Computed mutation series for a nanobody against Cx9C motif-containing protein 4, mitochondrial

The target is Cx9C motif-containing protein 4, mitochondrial, from Agaricomycetes.

Target sequence: MPSKPACQAEACDLQSCLNKHAYQPEKCDTVLRQLYECCDKFHTETSGSGESSACPQHSVVQRWLRNHPKGGA

Starting nanobody sequence: QVQLVESGGGSVQAGGSLRLSCAASGSLSDLVTVGWFRQAPGKEREGVAALIIVVSVPYYANSVKGRFTVSLDNAKNTVYLQMNSLKPEDTALYYCAATDLLPSVFGSVRLWEYWGQGTQVTVSA

Folding the sequences together gives this model.
Amino acid sequence: MPSKPACQAEACDLQSCLNKHAYQPEKCDTVLRQLYECCDKFHTETSGSGESSACPQHSVVQRWLRNHPKGGA
Amino acid sequence: QVQLVESGGGSVQAGGSLRLSCAASGSLSDLVTVGWFRQAPGKEREGVAALIIVVSVPYYANSVKGRFTVSLDNAKNTVYLQMNSLKPEDTALYYCAATDLLPSVFGSVRLWEYWGQGTQVTVSA
């Protein structure tokens, strides 16, 4: 069978979280971060040449992670 | 920075349709959520619909569910609100807004970083 796009599981987890918390999407912040961390790893491992429908462009992912650091105060 | 400009408002009779556009000057793919809000005279601004861009998950206020559809055209950097089966109570100034957070459209408007200036929708009986 053809392989799934990179980070598809993380995108599905985010979709599931958003559906479960329909009017409180902020409860899904950790799952959103997990997706962007997966996408950052994917882009790094493919040296920016890979594409996945589950992932924003690498520069967007890096900017978001920079603006939302893990373990912020 | 992102600037948002709404268009597509106008006057229509009940049962009619309109499509609102929210054109962005910066890339919407740099953001997480785009939402539509409305404010009728004498009322508080209320959330209508939102789209979580990265996973294309939409959600809607109960009053518009089944009648309104939110969508994104990445090539045009534009978010749309398709409004069908319009009712006089849909009359309002409609705003688009955007943020790189996951805020509820029913929560604080202060969490929405970018706002348009609004487009008027008037639905006559």

All structures and outcomes below are computed, not measured: each verdict on binding is a prediction that rests on a score for the modelled interface.

The first variant carries two mutations in the starting nanobody: I to R at position 53, in CDR2, and F to E at position 106, in CDR3. I53 has no steady contact with the target, while F106 lies against target Y23. The calculation finds no clear difference from the starting design, which remains the incumbent. R53 still reaches nothing steadily, and E106 loses Y23, although the binder's S104 now rests against target P25. A charged side chain cannot replace the aromatic contact, but that contact seems to carry little weight here.

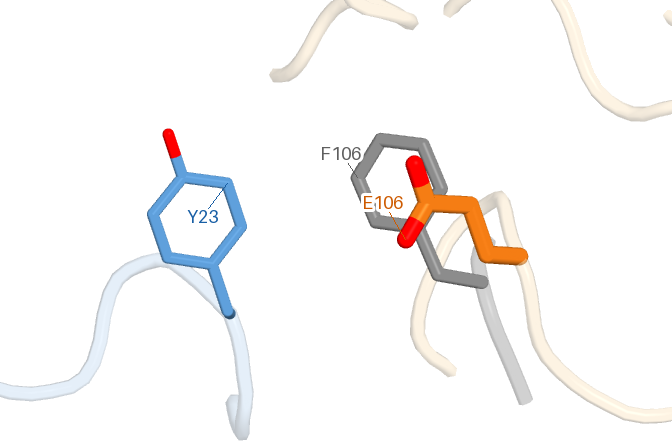
Close-up of F106E near target Y23, with the old side chain in gray, the new one in orange and the target's residues in blue. Here and below, any dashes link polar atoms that lie close in one sampled model; some don't hold up in repeat predictions, and the text doesn't count them.

Next, V becomes L at position 32 in CDR1, and S becomes Y at position 104 in CDR3. In the incumbent, V32 sits against target L32, and the side chain of S104 hydrogen-bonds to the backbone of target Y23. The pair is disfavored by the calculation, and the incumbent stays. The model does not place this variant reliably, so its new contacts cannot be read. Both replacements are larger than the originals, and crowding is a plausible cause, though the two mutations cannot be separated.

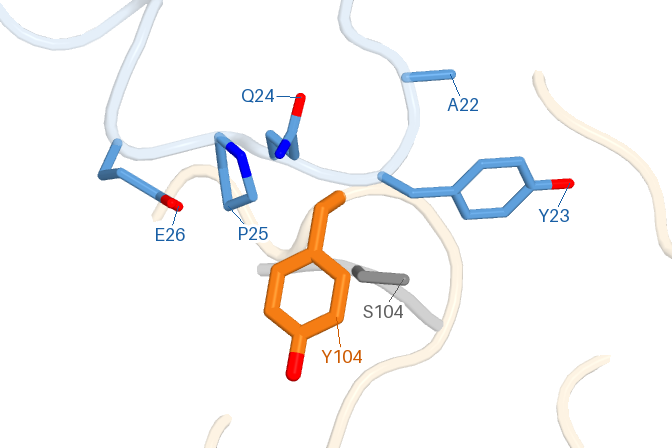
Close-up of S104Y, with target residues A22, Y23, Q24, P25 and E26.

Another variant combines V to I at position 54 in CDR2 with L to E at position 111, late in CDR3. V54 nestles against target L35 and P56; L111 has no steady contact. Predicted binding is essentially unchanged, and the incumbent is kept. I54 holds the same two target residues, and E111 stays clear of the target. Isoleucine is only slightly larger than valine and just as greasy, which probably explains why the contact survives.

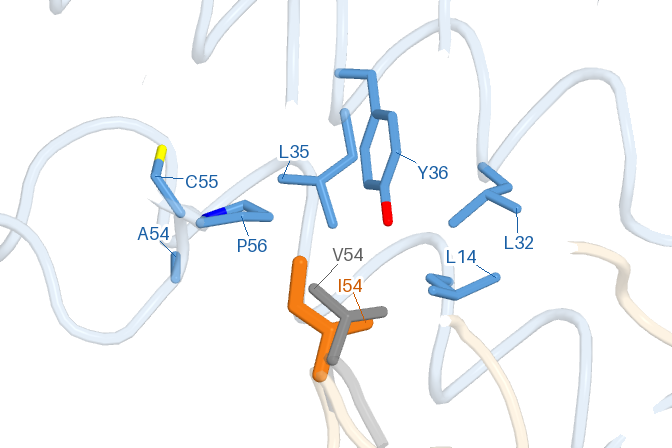
Close-up of V54I, with target residues L14, L32, L35, Y36, A54, C55 and P56.

Three mutations come together in the following variant: S to G at position 29 in CDR1, V to D at position 57 in CDR2, and F to R at position 106 in CDR3. S29 only grazes target V60, V57 covers target Q15 and L18, and F106 lies against target Y23. The trio comes out behind in the prediction and is set aside. No dependable placement is available to show what the new residues do. A likely contributor is D57, which would put a negative charge where valine had met the greasy L18, but the variant does not isolate it.

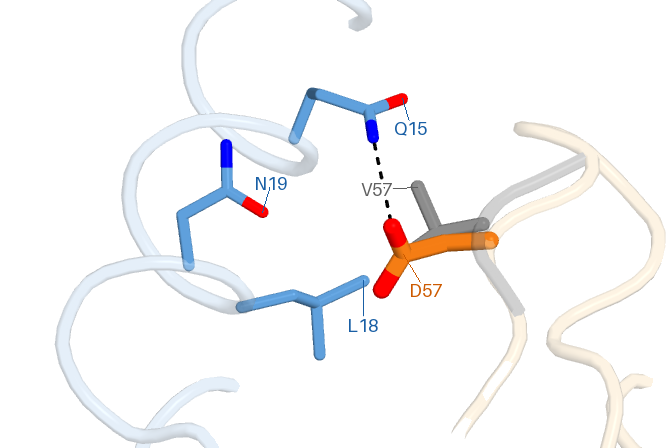
Close-up of V57D, with target residues Q15, L18 and N19.

Two CDR2 positions change in the next variant: I to V at position 52 and V to T at position 57. I52 touches target L18, and V57 touches target Q15 and L18. This variant is favored by the calculation and becomes the new incumbent. V52 keeps its hold on L18, and T57 also stays on L18 but no longer rests on Q15. The contacts do not explain the gain, since nothing new appears at either position, and the two mutations share the credit.

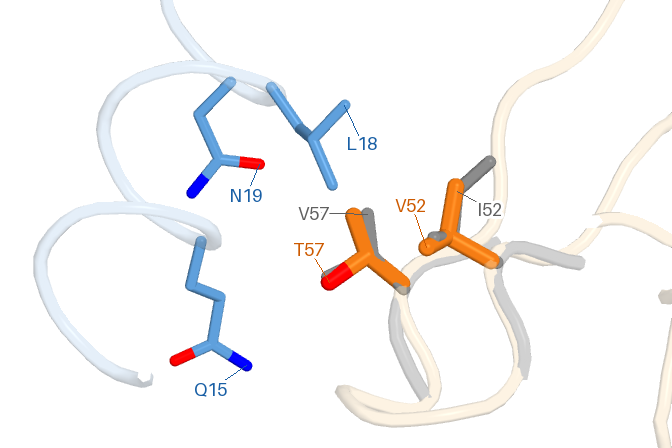
Close-up of V57T and I52V, with target residues Q15, L18 and N19.

From this incumbent, D becomes N at position 30 in CDR1, T returns to V at position 57, and Y becomes W at position 59, also in CDR2. D30, which formed a salt bridge with target R63 in the starting design, is now modelled against target V60; T57 touches L18, and Y59 touches P25. The calculation sees no clear change, so the incumbent holds. N30 makes only slight contact with V60 and R63, V57 regains Q15 beside L18, and W59 spreads over L18, A22 and P25 while its side chain hydrogen-bonds to the backbone of A22. The broader contact of the large tryptophan may be offset by the weaker one at position 30.

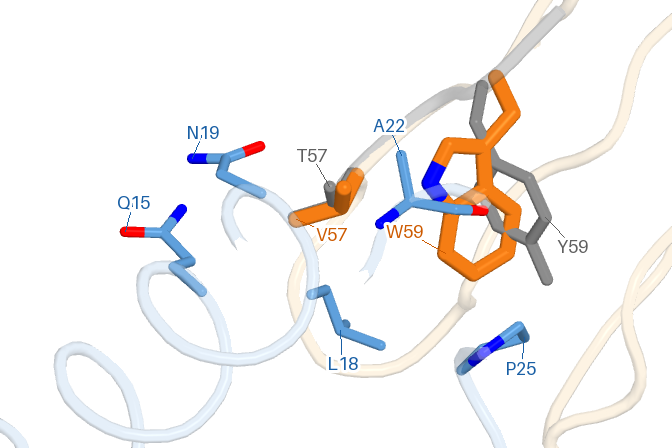
Close-up of Y59W and T57V, with target residues Q15, L18, N19, A22 and P25.

The next variant changes L to Y at position 31 in CDR1 and I to V at position 53 in CDR2. L31 brushes target Y36, and I53 makes no steady contact. Predicted affinity stays level, and neither mutation is adopted. Y31 and V53 both lack steady contacts, although the unchanged binder residue Y59 now reaches L18 and A22 and hydrogen-bonds through its side chain to the backbone of L18. Both mutated positions lie at the margin of the interface, which fits the small effect.

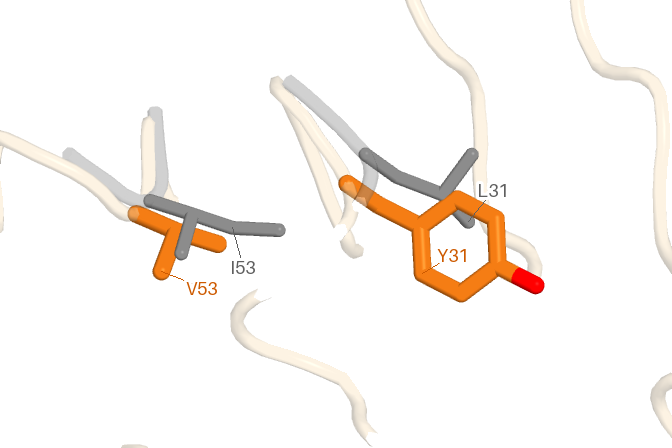
Close-up of L31Y and I53V, where no target residue is close enough to be drawn.

In another pair, Y becomes F at position 59 in CDR2 and L becomes Y at position 102 in CDR3. Y59 rests on target P25. L102 is buried against target P25, C28 and L32, and its backbone pairs with that of target E26. The variant is expected to reduce affinity sharply, and the incumbent stays in place. Its pose is too uncertain to give new contacts. Tyrosine brings both bulk and a polar hydroxyl to a greasy site, a probable source of trouble, though F59 may contribute.

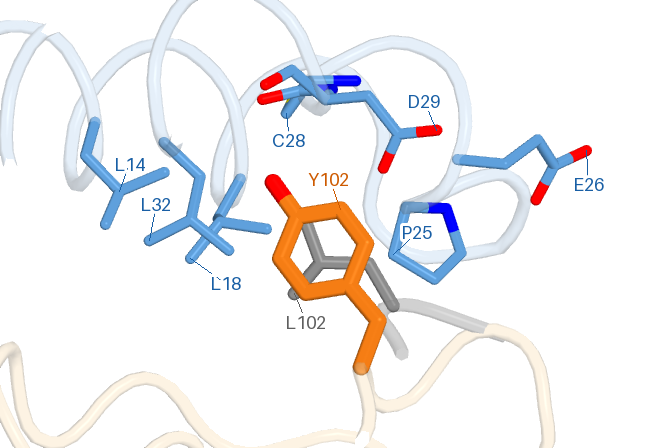
Close-up of L102Y, with target residues L14, L18, P25, E26, C28, D29 and L32.

Three substitutions follow: S to G at position 29 in CDR1, Y to N at position 59 in CDR2, and L to F at position 101 in CDR3. S29 grazes target V60, Y59 leans on P25, and L101 makes slight contact with H68. The prediction is a near tie, and the incumbent is retained. G29 still grazes V60, N59 trades P25 for A22 and hydrogen-bonds through its side chain to that residue's backbone, and F101 lies more fully on H68. Asparagine's polar group may partly make up for the lost aromatic surface.

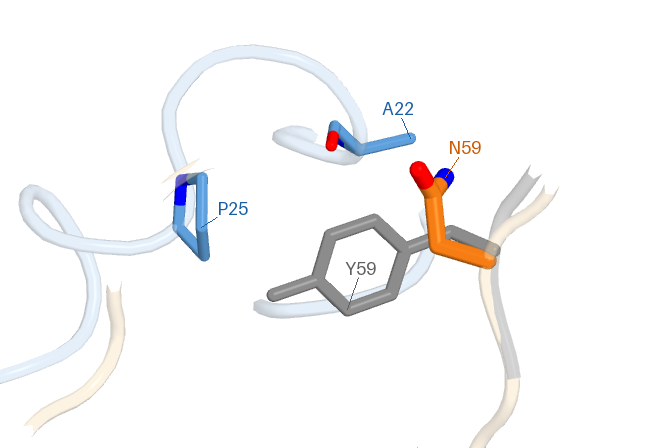
Close-up of Y59N, with target residues A22 and P25.

Neighboring CDR3 residues change next: L to V at position 102 and P to I at position 103. L102 occupies the greasy site formed by target P25, C28 and L32 and has its backbone bond to E26, while P103 makes slight contact with P25. The pair is predicted to diminish binding by a wide margin, leaving the incumbent unchanged. The modelled placement is not reliable enough to assign contacts. Valine is shorter than leucine and may fill the site less well, but the loss of proline could matter too.

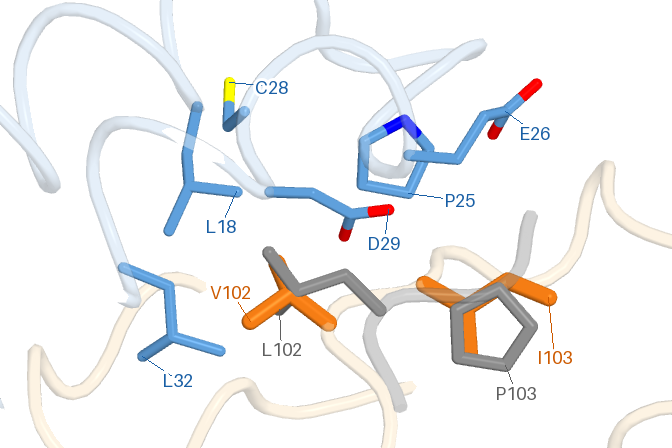
Close-up of L102V and P103I laid onto the earlier design's pose, with target residues L18, P25, E26, C28, D29 and L32.

The next variant has V to I at position 32 in CDR1, S to A at position 104 in CDR3, and W to Y at position 112 near the end of CDR3. V32 meets target L32, the S104 side chain hydrogen-bonds to the backbone of target Y23, and W112 has no steady contact. The calculation puts this variant far behind the incumbent, which stands. No trustworthy pose shows the new contacts. Alanine cannot make serine's side-chain hydrogen bond, a plausible part of the loss, but the three mutations are not separated.

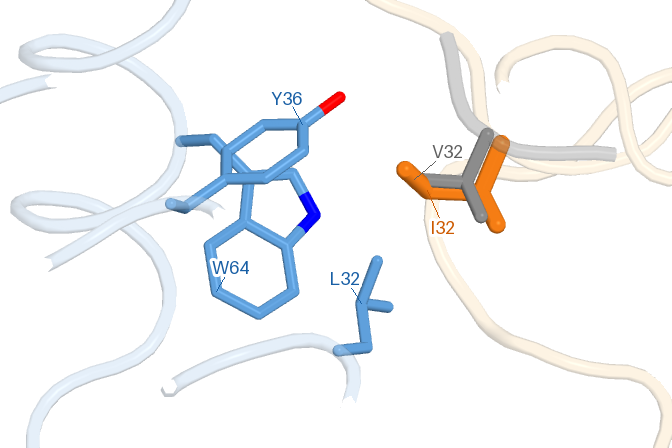
Close-up of V32I, with target residues L32, Y36 and W64.

Here L becomes G at position 101 and L becomes F at position 102, both in CDR3. L101 touches target H68 lightly, and L102 holds P25, C28 and L32 along with the backbone bond to E26. The double mutant ranks worse, and the incumbent remains. G101 loses H68, whereas F102 keeps all of the old contacts and adds L14, L18 and D29. The wider contact of F102 therefore does not translate into a better prediction; the flexibility that glycine gives a loop may be one cost.

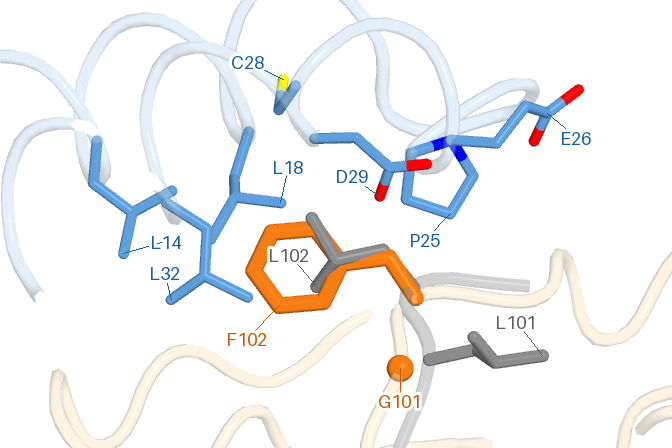
Close-up of L102F and L101G, with target residues L14, L18, P25, E26, C28, D29 and L32.

Three mutations are combined next: L to Y at position 31 in CDR1, L to R at position 101 in CDR3, and V to L at position 105 in CDR3. L31 brushes target Y36, L101 brushes H68, and V105 has no steady contact. This variant comes out far ahead in the prediction and replaces the incumbent. Y31 and L105 have no steady target contact, and R101 touches H68 only lightly. Elsewhere, the binder's T57 now rests on Q15 and hydrogen-bonds to it, and Y59 adds A22. These modest gains do not fully explain so large a shift, and no single mutation can be credited.

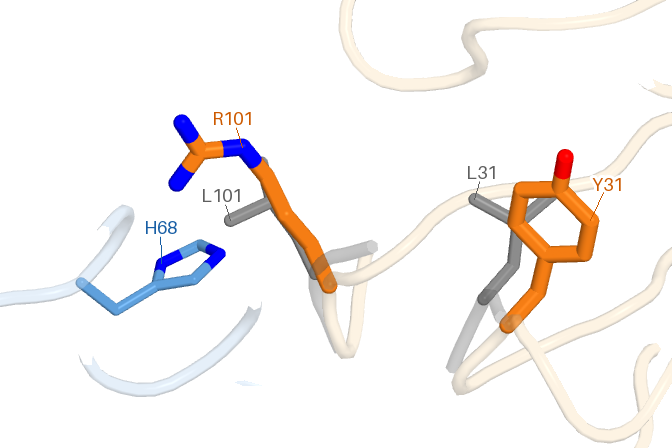
Close-up of L101R and L31Y, with target residue H68.

On the new incumbent, three CDR3 residues change: L to V at position 102, P to L at position 103, and F to W at position 106. L102 now covers target L18 as well as P25, C28 and L32, with its backbone bond to E26 intact; P103 grazes P25, and F106 lies on Y23. The variant is disfavored by the calculation and is not kept. V102 retains only P25 and loses the bond to E26, L103 still grazes P25, and W106 still covers Y23. The shorter valine probably leaves the greasy site underfilled.

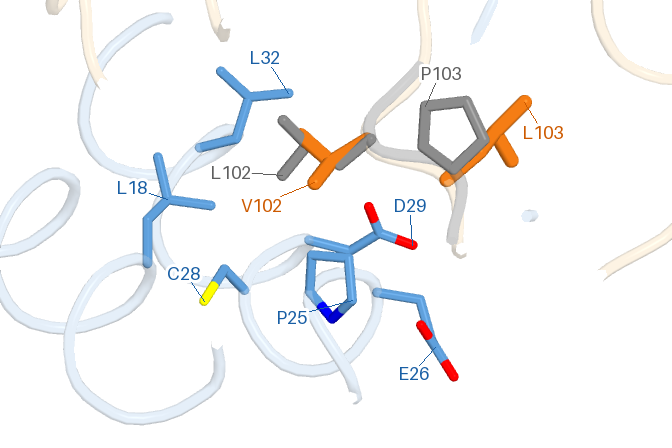
Close-up of L102V and P103L, with target residues L18, P25, E26, C28, D29 and L32.

Another CDR3 pair changes L to Y at position 102 and S to K at position 104. L102 has the contacts just described, and S104 lies lightly against target Y23, P25 and E26. Predicted binding drops heavily, and the incumbent is unchanged. The new side chains cannot be placed with confidence. Both are larger and more polar than leucine and serine respectively, or at least bulkier, so a poor fit in this close-packed stretch is likely.

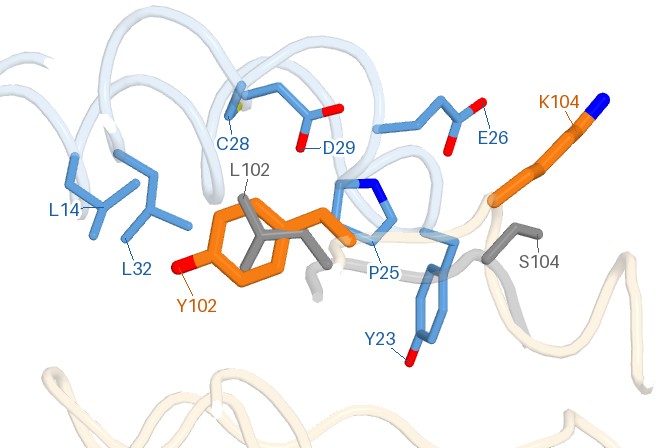
Close-up of L102Y and S104K, with target residues L14, Y23, P25, E26, C28, D29 and L32.

The following variant changes V to T at position 32 in CDR1, Y to L at position 59 in CDR2, and L to E at position 102 in CDR3. V32 meets target L32, Y59 covers A22 and P25, and L102 fills its site among L18, P25, C28 and L32. The trio falls far behind in the prediction, so the incumbent survives. The model offers no reliable pose. A negative charge at position 102 would be poorly suited to greasy surroundings and close to the acidic E26 and D29, a reasonable explanation for some of the loss.

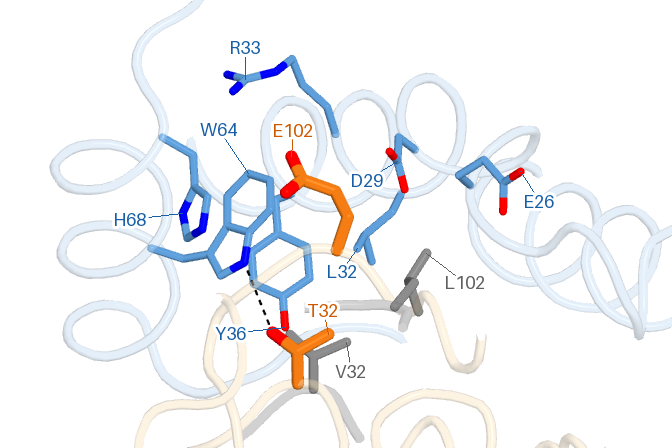
Close-up of L102E and V32T, with target residues E26, D29, L32, R33, Y36, W64 and H68.

Next come V to A at position 52 in CDR2, D to T at position 100 in CDR3, and L to I at position 102 in CDR3. V52 rests on target L18; D100 lies on H68 and bonds through its backbone to W64; L102 is unchanged from the incumbent's description. The set ranks worse and is dropped. A52 scarcely reaches L18, T100 keeps the W64 bond but leaves H68, and I102 keeps L18, P25 and L32 while losing C28 and the E26 bond. The smaller alanine and the differently branched isoleucine probably fit less closely.

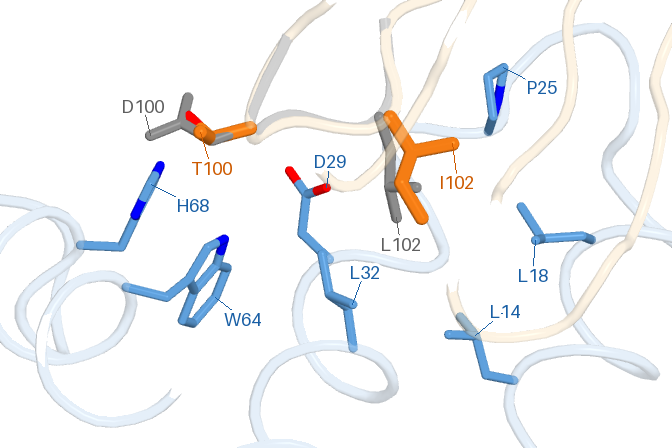
Close-up of L102I and D100T, with target residues L14, L18, P25, D29, L32, W64 and H68.

The next variant pairs D to W at position 30 in CDR1 with S to I at position 104 in CDR3. D30 rests on target V60, and S104 lightly touches Y23, P25 and E26. The calculation expects a large loss of affinity, and the incumbent stays. W30 lies on R63 and I104 on P25, while the Y59 side chain gains a hydrogen bond to the backbone of L18. Against this, T57 leaves Q15, N62 loses its hydrogen bond to Y23, and F106 comes away from Y23. The bulk of the new residues may disturb these neighbors.

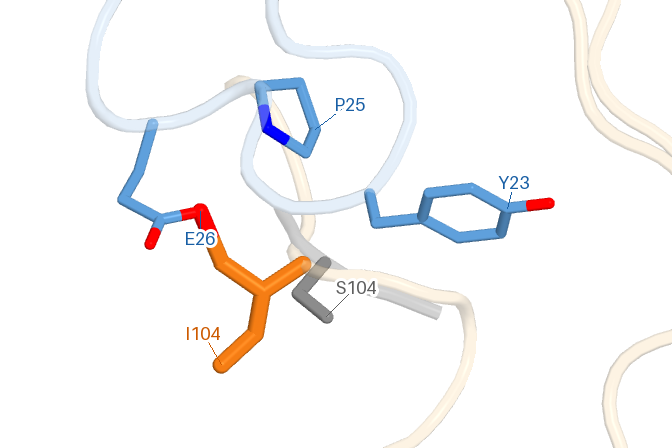
Close-up of S104I, with target residues Y23, P25 and E26.

That completes the series. The best design overall is the variant that introduced L31Y, L101R and V105L on top of I52V and V57T. It is predicted to bind far better than the starting nanobody, and its modelled interface is confident.

Final nanobody sequence: QVQLVESGGGSVQAGGSLRLSCAASGSLSDYVTVGWFRQAPGKEREGVAALVIVVSTPYYANSVKGRFTVSLDNAKNTVYLQMNSLKPEDTALYYCAATDRLPSLFGSVRLWEYWGQGTQVTVSA

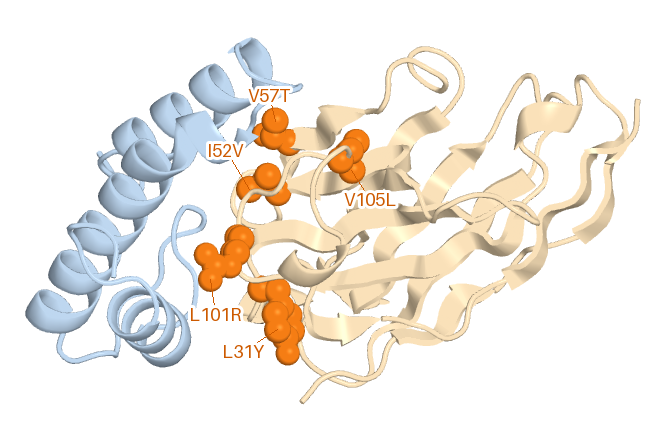
The whole final complex, with the target in pale blue, the binder in pale orange and the side chains that differ from the start as orange spheres.

For this target, the predictions favor a compact, greasy CDR3 residue at the center of the interface. L102 meets target L18, P25, C28 and L32, and its backbone pairs with E26. Variants with Y, V, F, E or I there all fall behind, always with other mutations present, so leucine is the well-supported choice even though no single replacement is isolated. Close by, S104 is best left small and polar: Y, A, K and I all occur in losing combinations.

In CDR1, V32 faces target L32, and L, I and T each appear only in variants that lose, which argues for keeping valine, with the same caution. Position 30 seems to accept D or N, while W belongs to a poor pair. In CDR2, modest greasy side chains suit positions 52 and 54, where V or I keeps the contacts with L18, or with L35 and P56; V55, against A11 and L14, is untested. At position 57, T is present in the best design, but V gives no clear difference in mixed company, and D appears in a losing trio.

Some positions look more forgiving. Y59 can become W or N without a clear change, and F106 can become E, though R and W there accompany losses. R101, Y31 and L105 arrive together with the largest gain, so they are best kept as a set; Y31 shows no clear benefit when paired only with V53. The main things to avoid are charge or extra bulk at position 102, and the loss of its backbone bond to E26.